The target is the transcriptional coactivator p15 (PC4) C-terminal domain-containing protein from Treponema sp.

Target sequence, possibly a single domain: MAEDFTPPVIEKELGVLSESKAGWKLELNFVSWGGRPAKYDIRSWDPEHNKMGKGVTFTKAELAELKRLLDSMDLE

Starting minibinder: SFLSEEELEELAERLLEYLREKLPEEMREEVGRQLEAGRDIYMDIASYSMSLREFIGFQMWQAENNLPPDVAEIAKKDIEAFYDMVQ

The predicted pose of the binder on its target:
Amino acid sequence: MAEDFTPPVIEKELGVLSESKAGWKLELNFVSWGGRPAKYDIRSWDPEHNKMGKGVTFTKAELAELKRLLDSMDLE
Amino acid sequence: SFLSEEELEELAERLLEYLREKLPEEMREEVGRQLEAGRDIYMDIASYSMSLREFIGFQMWQAENNLPPDVAEIAKKDIEAFYDMVQ
């Protein structure tokens, strides 16, 4: 049954946003899920990338819009 | 055989409710959190197409990789029983 889903492939590791005391990292990656074309993905991972936390995927266009929005913000 | 977004959301809710009934109480919250952690992924995959079998395979993969081994074995048996029930 687990073999019927193609495991995710992290095609590019783009950066770490934060790290918890337990060693889990909130990461931005370019990830292929189920053998589909990769998308940008922000979620937490354990150090070995075996377990995943909650996250969000983005198309390139969505991530570009997020960048535009963030550039307009004052993150004090 | 591909699932619509609405069918997929319904199956995900039915699976979660099924597991709540079958799992020991102490496992329910952890299993629920891990299944919910994958929601955005299978909803995104559905935009390309996803069958019932692939949906169940994702849930099995996530249980195997994201839960402690003893919890994962129990969850996987219940996910398999759910699959037998709905097909």

All structures and binding effects here are predicted by computation, and none comes from an experiment.

The first step, N65L, probably ranks worse, so the starting design remains the incumbent, the best so far. Binder Asn65, on helix 3, only grazes target Asn50 and Lys51. Leucine may suit that polar edge poorly, but the variant cannot be placed reliably, so its contacts are unknown.

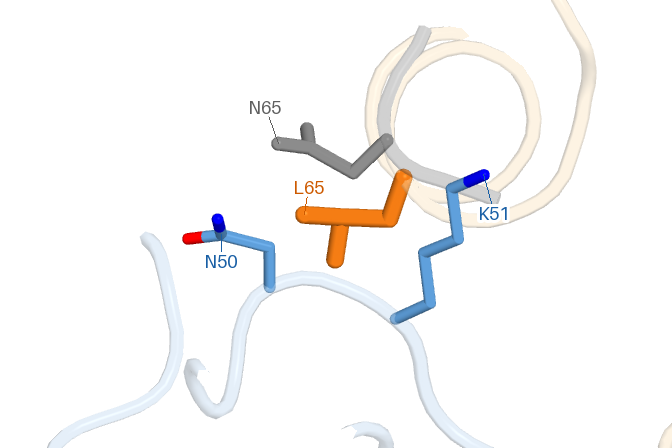
N65L overlaid on the earlier pose, with the old side chain gray, the new one orange, and target Asn50 and Lys51 blue. Only one of the repeated predictions is pictured each time, with dashes for its possible hydrogen bonds; the text goes by what most predictions agree on, which may be fewer bonds.

Combining I41N, Q62Y and Y83I is predicted to impair binding, and the incumbent stays. Binder Ile41 rests against target Trp33, Arg43 and Met52, while Gln62 skims target Met52 and Tyr83 meets target Met1. The variant has no dependable pose. Putting polar asparagine into a largely hydrophobic patch is a plausible cause, though the swaps are not separated.

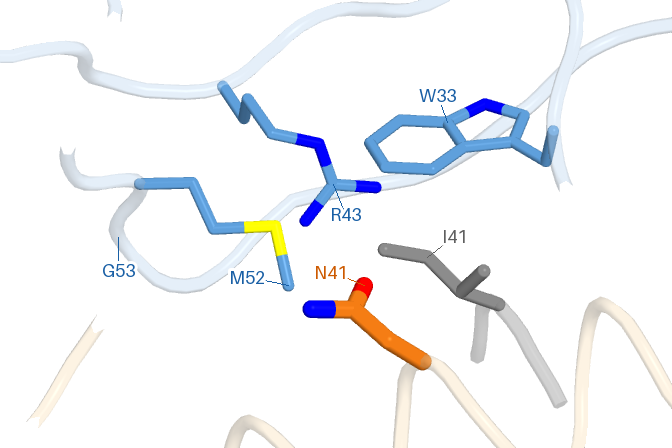
I41N overlaid on the earlier pose, beside target Trp33, Arg43, Met52 and Gly53.

D40E with R53Y ranks lower and is dropped. Both original residues form salt bridges, binder Asp40 to target Arg43 and binder Arg53 to target Asp4. Glutamate keeps its charge but reaches farther, whereas tyrosine gives up the charge altogether. Either could matter, and the variant's placement is too uncertain to tell.

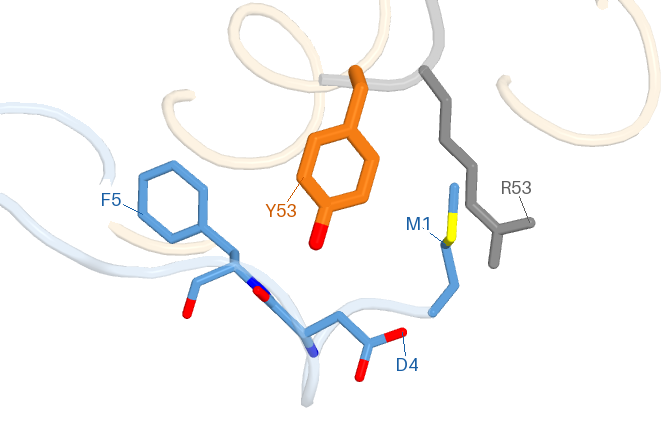
R53Y near target Met1, Asp4 and Phe5.

Y48N ranks better and becomes the incumbent. Tyr48, in a binder loop, leans on target Arg36, while Asn48 makes no lasting contact. Nearby, binder Ser49 gains a hydrogen bond to Arg36, and binder Met50 and Glu54 reach target Phe5, although Ile56 and Asn66 lose their hold on the target. Removing the bulky ring may let the loop settle closer.

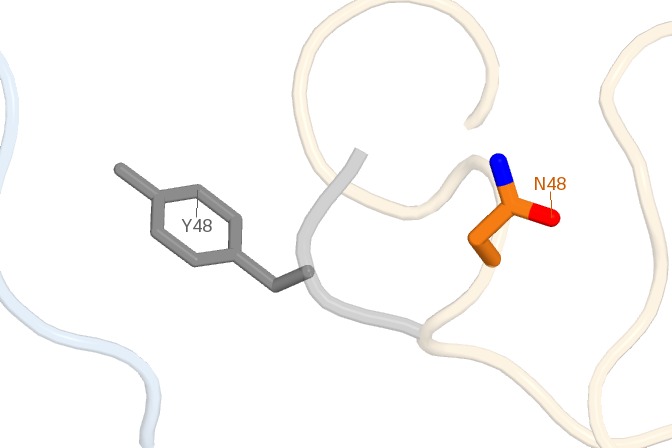
Y48N, with the old binder overlaid on the new pose and no target residue close enough to show.

Next, S49M and M50G together rank about the same and are not kept. Binder Met49 lies against target Arg36 in place of serine's hydrogen bonds, and Gly50 gives up methionine's contact with target Phe5. Other contacts come and go across the interface, so gains may offset losses.

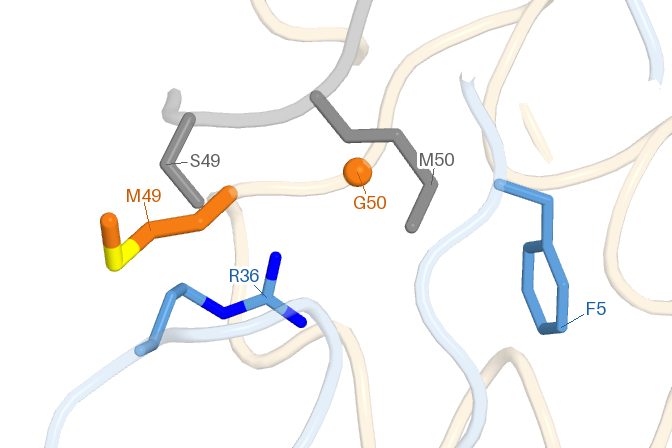
S49M and M50G beside target Phe5 and Arg36.

With F2N and Q62M, the design is expected to be a stronger binder, and both swaps carry forward. Binder position 2 has no stable target contact in either form. Met62 packs against target Met52, which glutamine only brushed, while binder Ile41 lets go of it. Binder Ala37, Asp40 and Asn65 also gain contacts. The hydrophobic methionine pairing is an appealing explanation, but F2N may contribute.

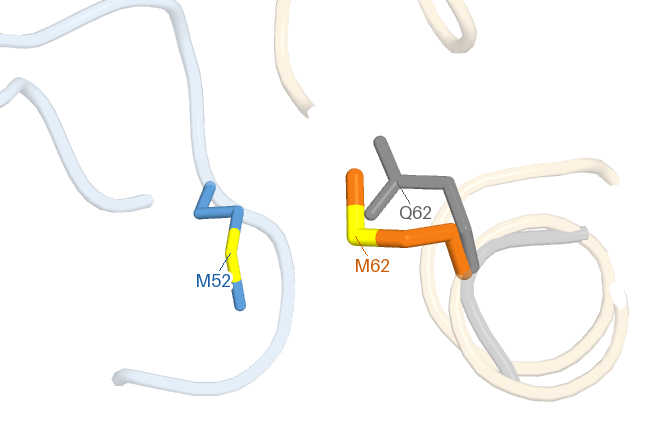
Q62M next to target Met52.

The step combining A37G, I45L and W61Y ranks worse, leaving the incumbent in place. Binder Gly37 loses alanine's packing against target Gly53. Leu45 adds target Phe5 and Arg36 to its Trp33 contact, and Tyr61 keeps all of tryptophan's partners. Hydrogen bonds from binder Ser49 and Asn65 disappear. Glycine may loosen helix 2, or leucine may shift how it sits.

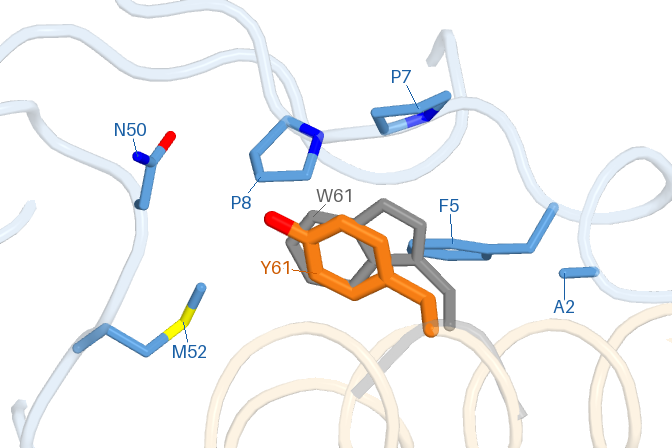
W61Y among target Phe5, Pro7, Pro8 and Met52.

D44S is predicted to improve binding and joins the incumbent. On binder helix 2, both residues make a backbone hydrogen bond to target Lys39 and a hydrogen bond to target Thr57, but serine also nestles against Thr57. A small, neutral side chain may preserve the polar contact while avoiding the cost of partly burying a charge.

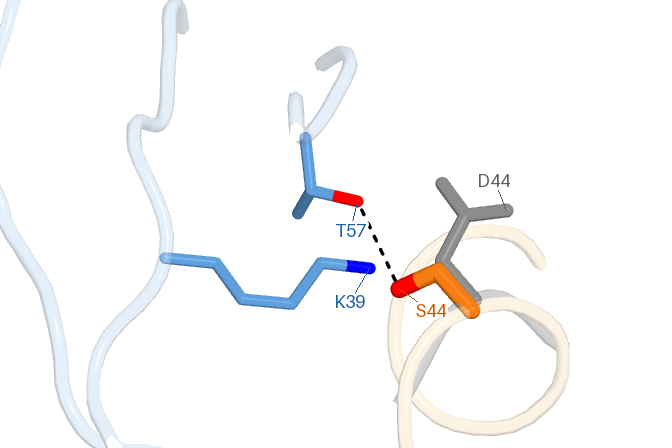
D44S beside target Lys39 and Thr57.

E54D ranks far lower and is discarded. Binder Asp54 retains the salt bridge to target Arg36 but loses glutamate's contact with target Phe5. Farther off, binder Ile41 leaves target Trp33, and Asp40 moves from target Gly55 to Lys54. Holding the bridge with a side chain one carbon shorter may pull the binder out of position, so a conservative swap need not be a mild one.

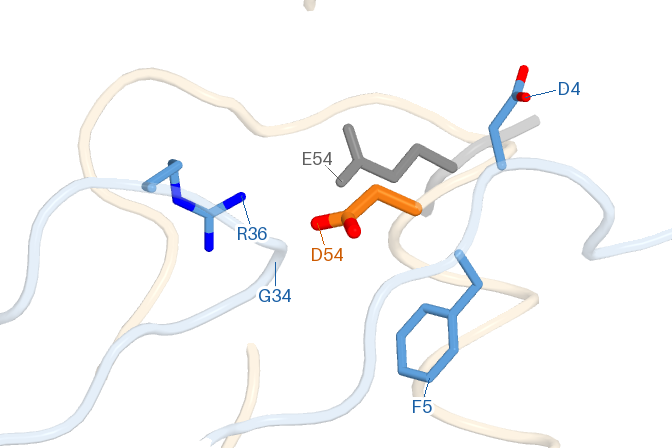
E54D with target Asp4, Phe5, Gly34 and Arg36.

The ranking hardly moves with E80R, so the incumbent stands. On binder helix 4, Arg80 lies against target Met1, which glutamate scarcely reached. Chain ends are often mobile, and extra contact with one may be worth little.

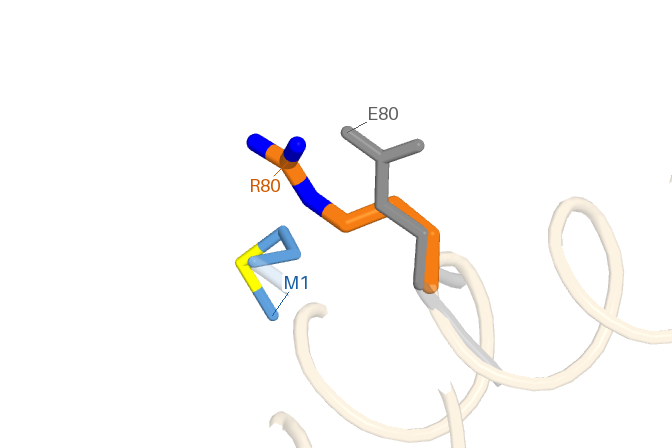
E80R near target Met1.

M60R is expected to give a weaker binder and is set aside. Binder Met60 covers target Met1 and Ala2, whereas arginine finds no steady partner. These nonpolar side chains probably suit methionine better than a charged group that prefers water.

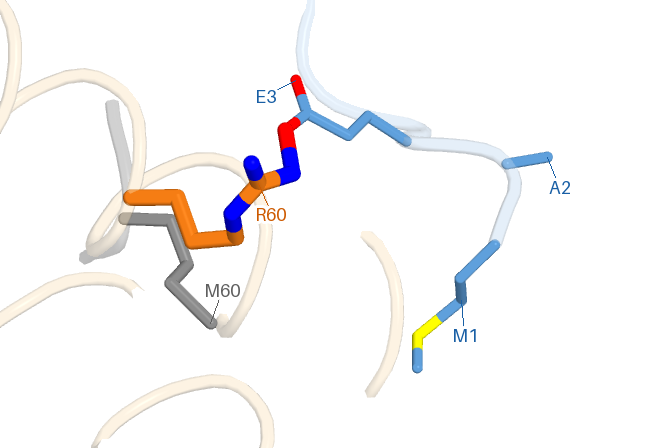
M60R beside target Met1, Ala2 and Glu3.

Together, E36D, R53M and E64M rank far worse, and none is retained. Binder Glu36 and Glu64 only graze target Lys54 and Ala2, respectively, but Arg53 makes the salt bridge to target Asp4, which methionine cannot form. No reliable pose emerges. Both steps that remove Arg53 fare poorly, which suggests that it matters without isolating it.

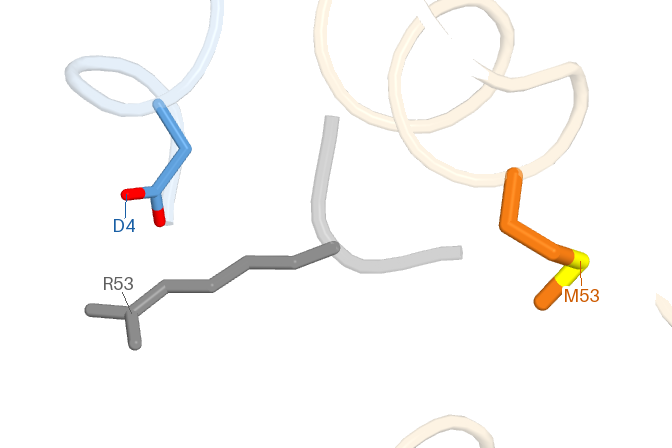
R53M overlaid on the earlier pose, next to target Asp4.

A37L, I45V and M50G rank higher as a set and form the new incumbent. Binder Leu37 packs against target Lys54, where alanine made only glancing contact. Val45 keeps target Trp33 but releases Arg36, and Gly50 gives up target Phe5. Meanwhile, binder Asp40 trades target Gly55 for a salt bridge with Lys54, and Ile41 trades target Arg43 for Met52. Helix 2 seems to sit more favorably, though no single swap can take the credit.

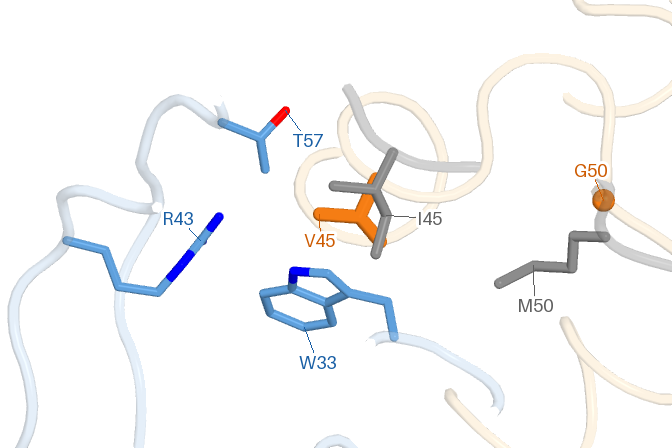
I45V and M50G, with the old binder overlaid on the new pose, near target Trp33, Arg43 and Thr57.

V45H is predicted to impair binding greatly, so valine stays. Either residue touches target Trp33, and elsewhere binder Ser49 loses its packing against target Arg36 while Leu37 gains target Gly53. These changes hardly explain so large a drop. Perhaps the bigger, more polar ring fits poorly in a space suited to a compact aliphatic group.

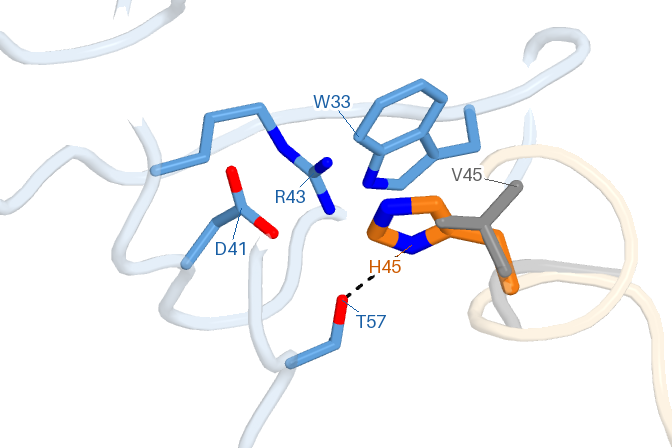
V45H among target Trp33, Asp41, Arg43 and Thr57.

E80M leaves predicted binding essentially unchanged and is not adopted. Like arginine before it, binder Met80 makes closer contact with target Met1. Two different chemistries give the same result, suggesting that this position contributes little.

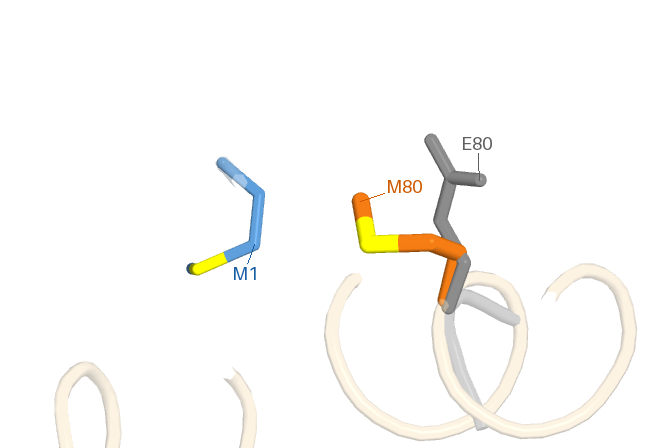
E80M near target Met1.

Q34M ranks better and is carried forward. Neither glutamine nor methionine at this helix 2 position holds a target contact, and the only gain is binder Leu37 against target Gly53. Methionine might act through the binder's own packing, but the contacts do not settle the cause.

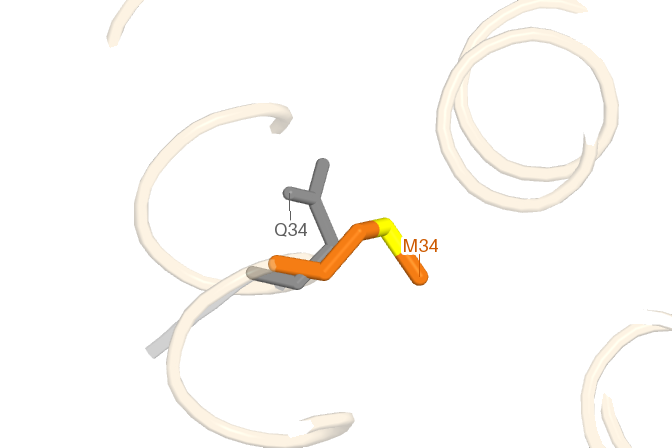
Q34M, with no target residue close enough to show.

On its own, W61Y ranks level with the incumbent, which keeps tryptophan. Both rings lie against target Phe5, Pro7, Pro8 and Met52, so this hydrophobic patch appears to accept either aromatic. That points toward A37G or I45L in the earlier combined step, although the surrounding binder has since changed.

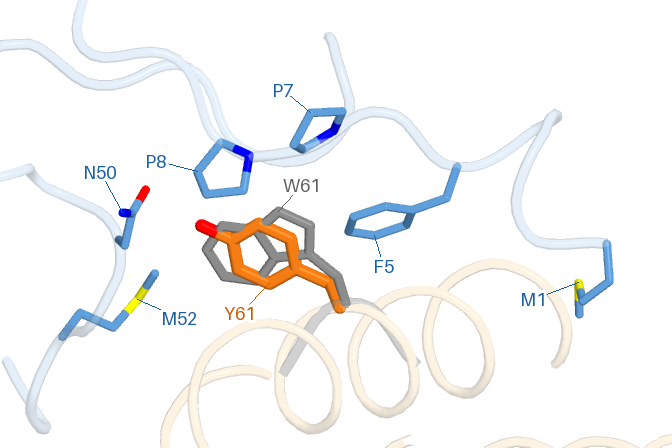
W61Y against target Phe5, Pro7, Pro8 and Met52.

A design carrying A46S, G57H and N65I is expected to be a much weaker binder and is rejected. Binder positions 46 and 65 remain marginal, the former beside target Arg36 and the latter beside target Asn50 and Lys51. His57 presses on target Phe5, which glycine only skirted. The ring may crowd a close approach of helix 3, but the other swaps could share the blame.

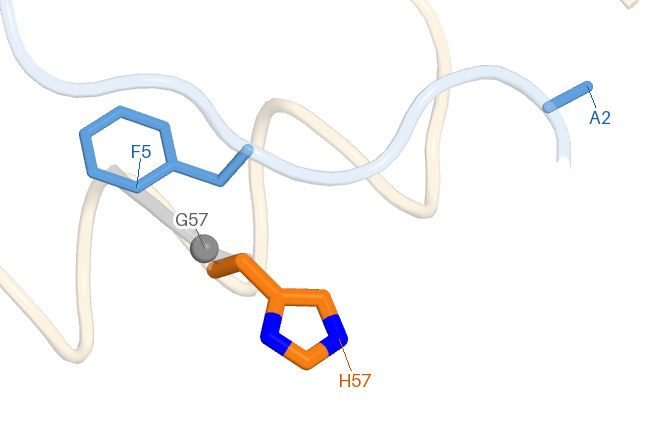
G57H beside target Ala2 and Phe5.

E54K ranks far worse, and the incumbent holds. Binder Lys54 loses the salt bridge to target Arg36 and instead touches target Asp4, while binder Ser49 stops packing against Arg36. Reversing the charge likely turns attraction to that arginine into repulsion. Taken with E54D, this suggests that both charge and reach matter here.

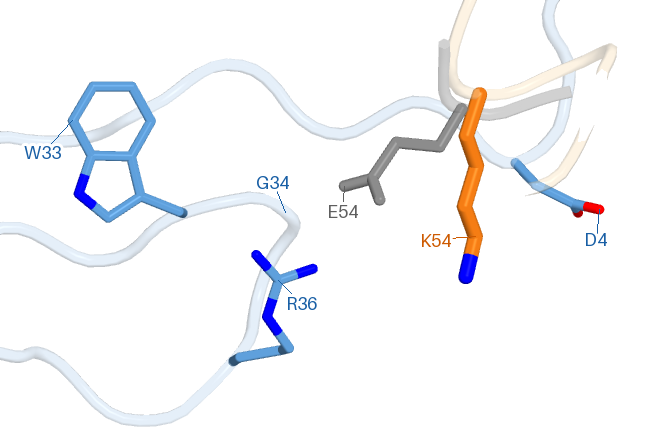
E54K with target Asp4, Trp33, Gly34 and Arg36.

The best design overall carries F2N, Q34M, A37L, D44S, I45V, Y48N, M50G and Q62M. It ranks far higher than the start, and its interface is confidently predicted.

Final sequence: SNLSEEELEELAERLLEYLREKLPEEMREEVGRMLELGRDIYMSVASNSGSLREFIGFQMWMAENNLPPDVAEIAKKDIEAFYDMVQ

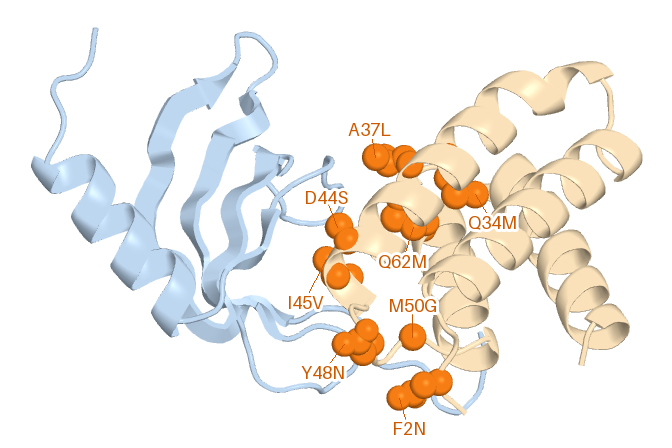
The final complex, with the target pale blue, the binder pale orange and the side chains that differ from the start as orange spheres.

Against this target, the predictions favor hydrophobic packing flanked by salt bridges. On binder helix 2, they favor aliphatic side chains: Leu37 against target Gly53 and Lys54, Ile41 against target Trp33, Met52 and Gly53, and compact Val45 against target Trp33. On helix 3, aromatics carry the packing, with Phe58 on target Phe5 and tryptophan or tyrosine at position 61 on target Phe5, Pro7, Pro8 and Met52. Binder Asp40, Arg53 and Glu54 pair with target Lys54, Asp4 and Arg36, respectively, and binder Ser49 also rests against Arg36.

In supporting binder positions, single swaps favor Met34, Ser44, Asn48 and retaining Met60. The predictions argue most clearly against shortening Glu54, reversing its charge or placing histidine at position 45. With less certainty, since those swaps came in groups, they also discourage removing Arg53, making position 41 polar or adding bulk at Gly57.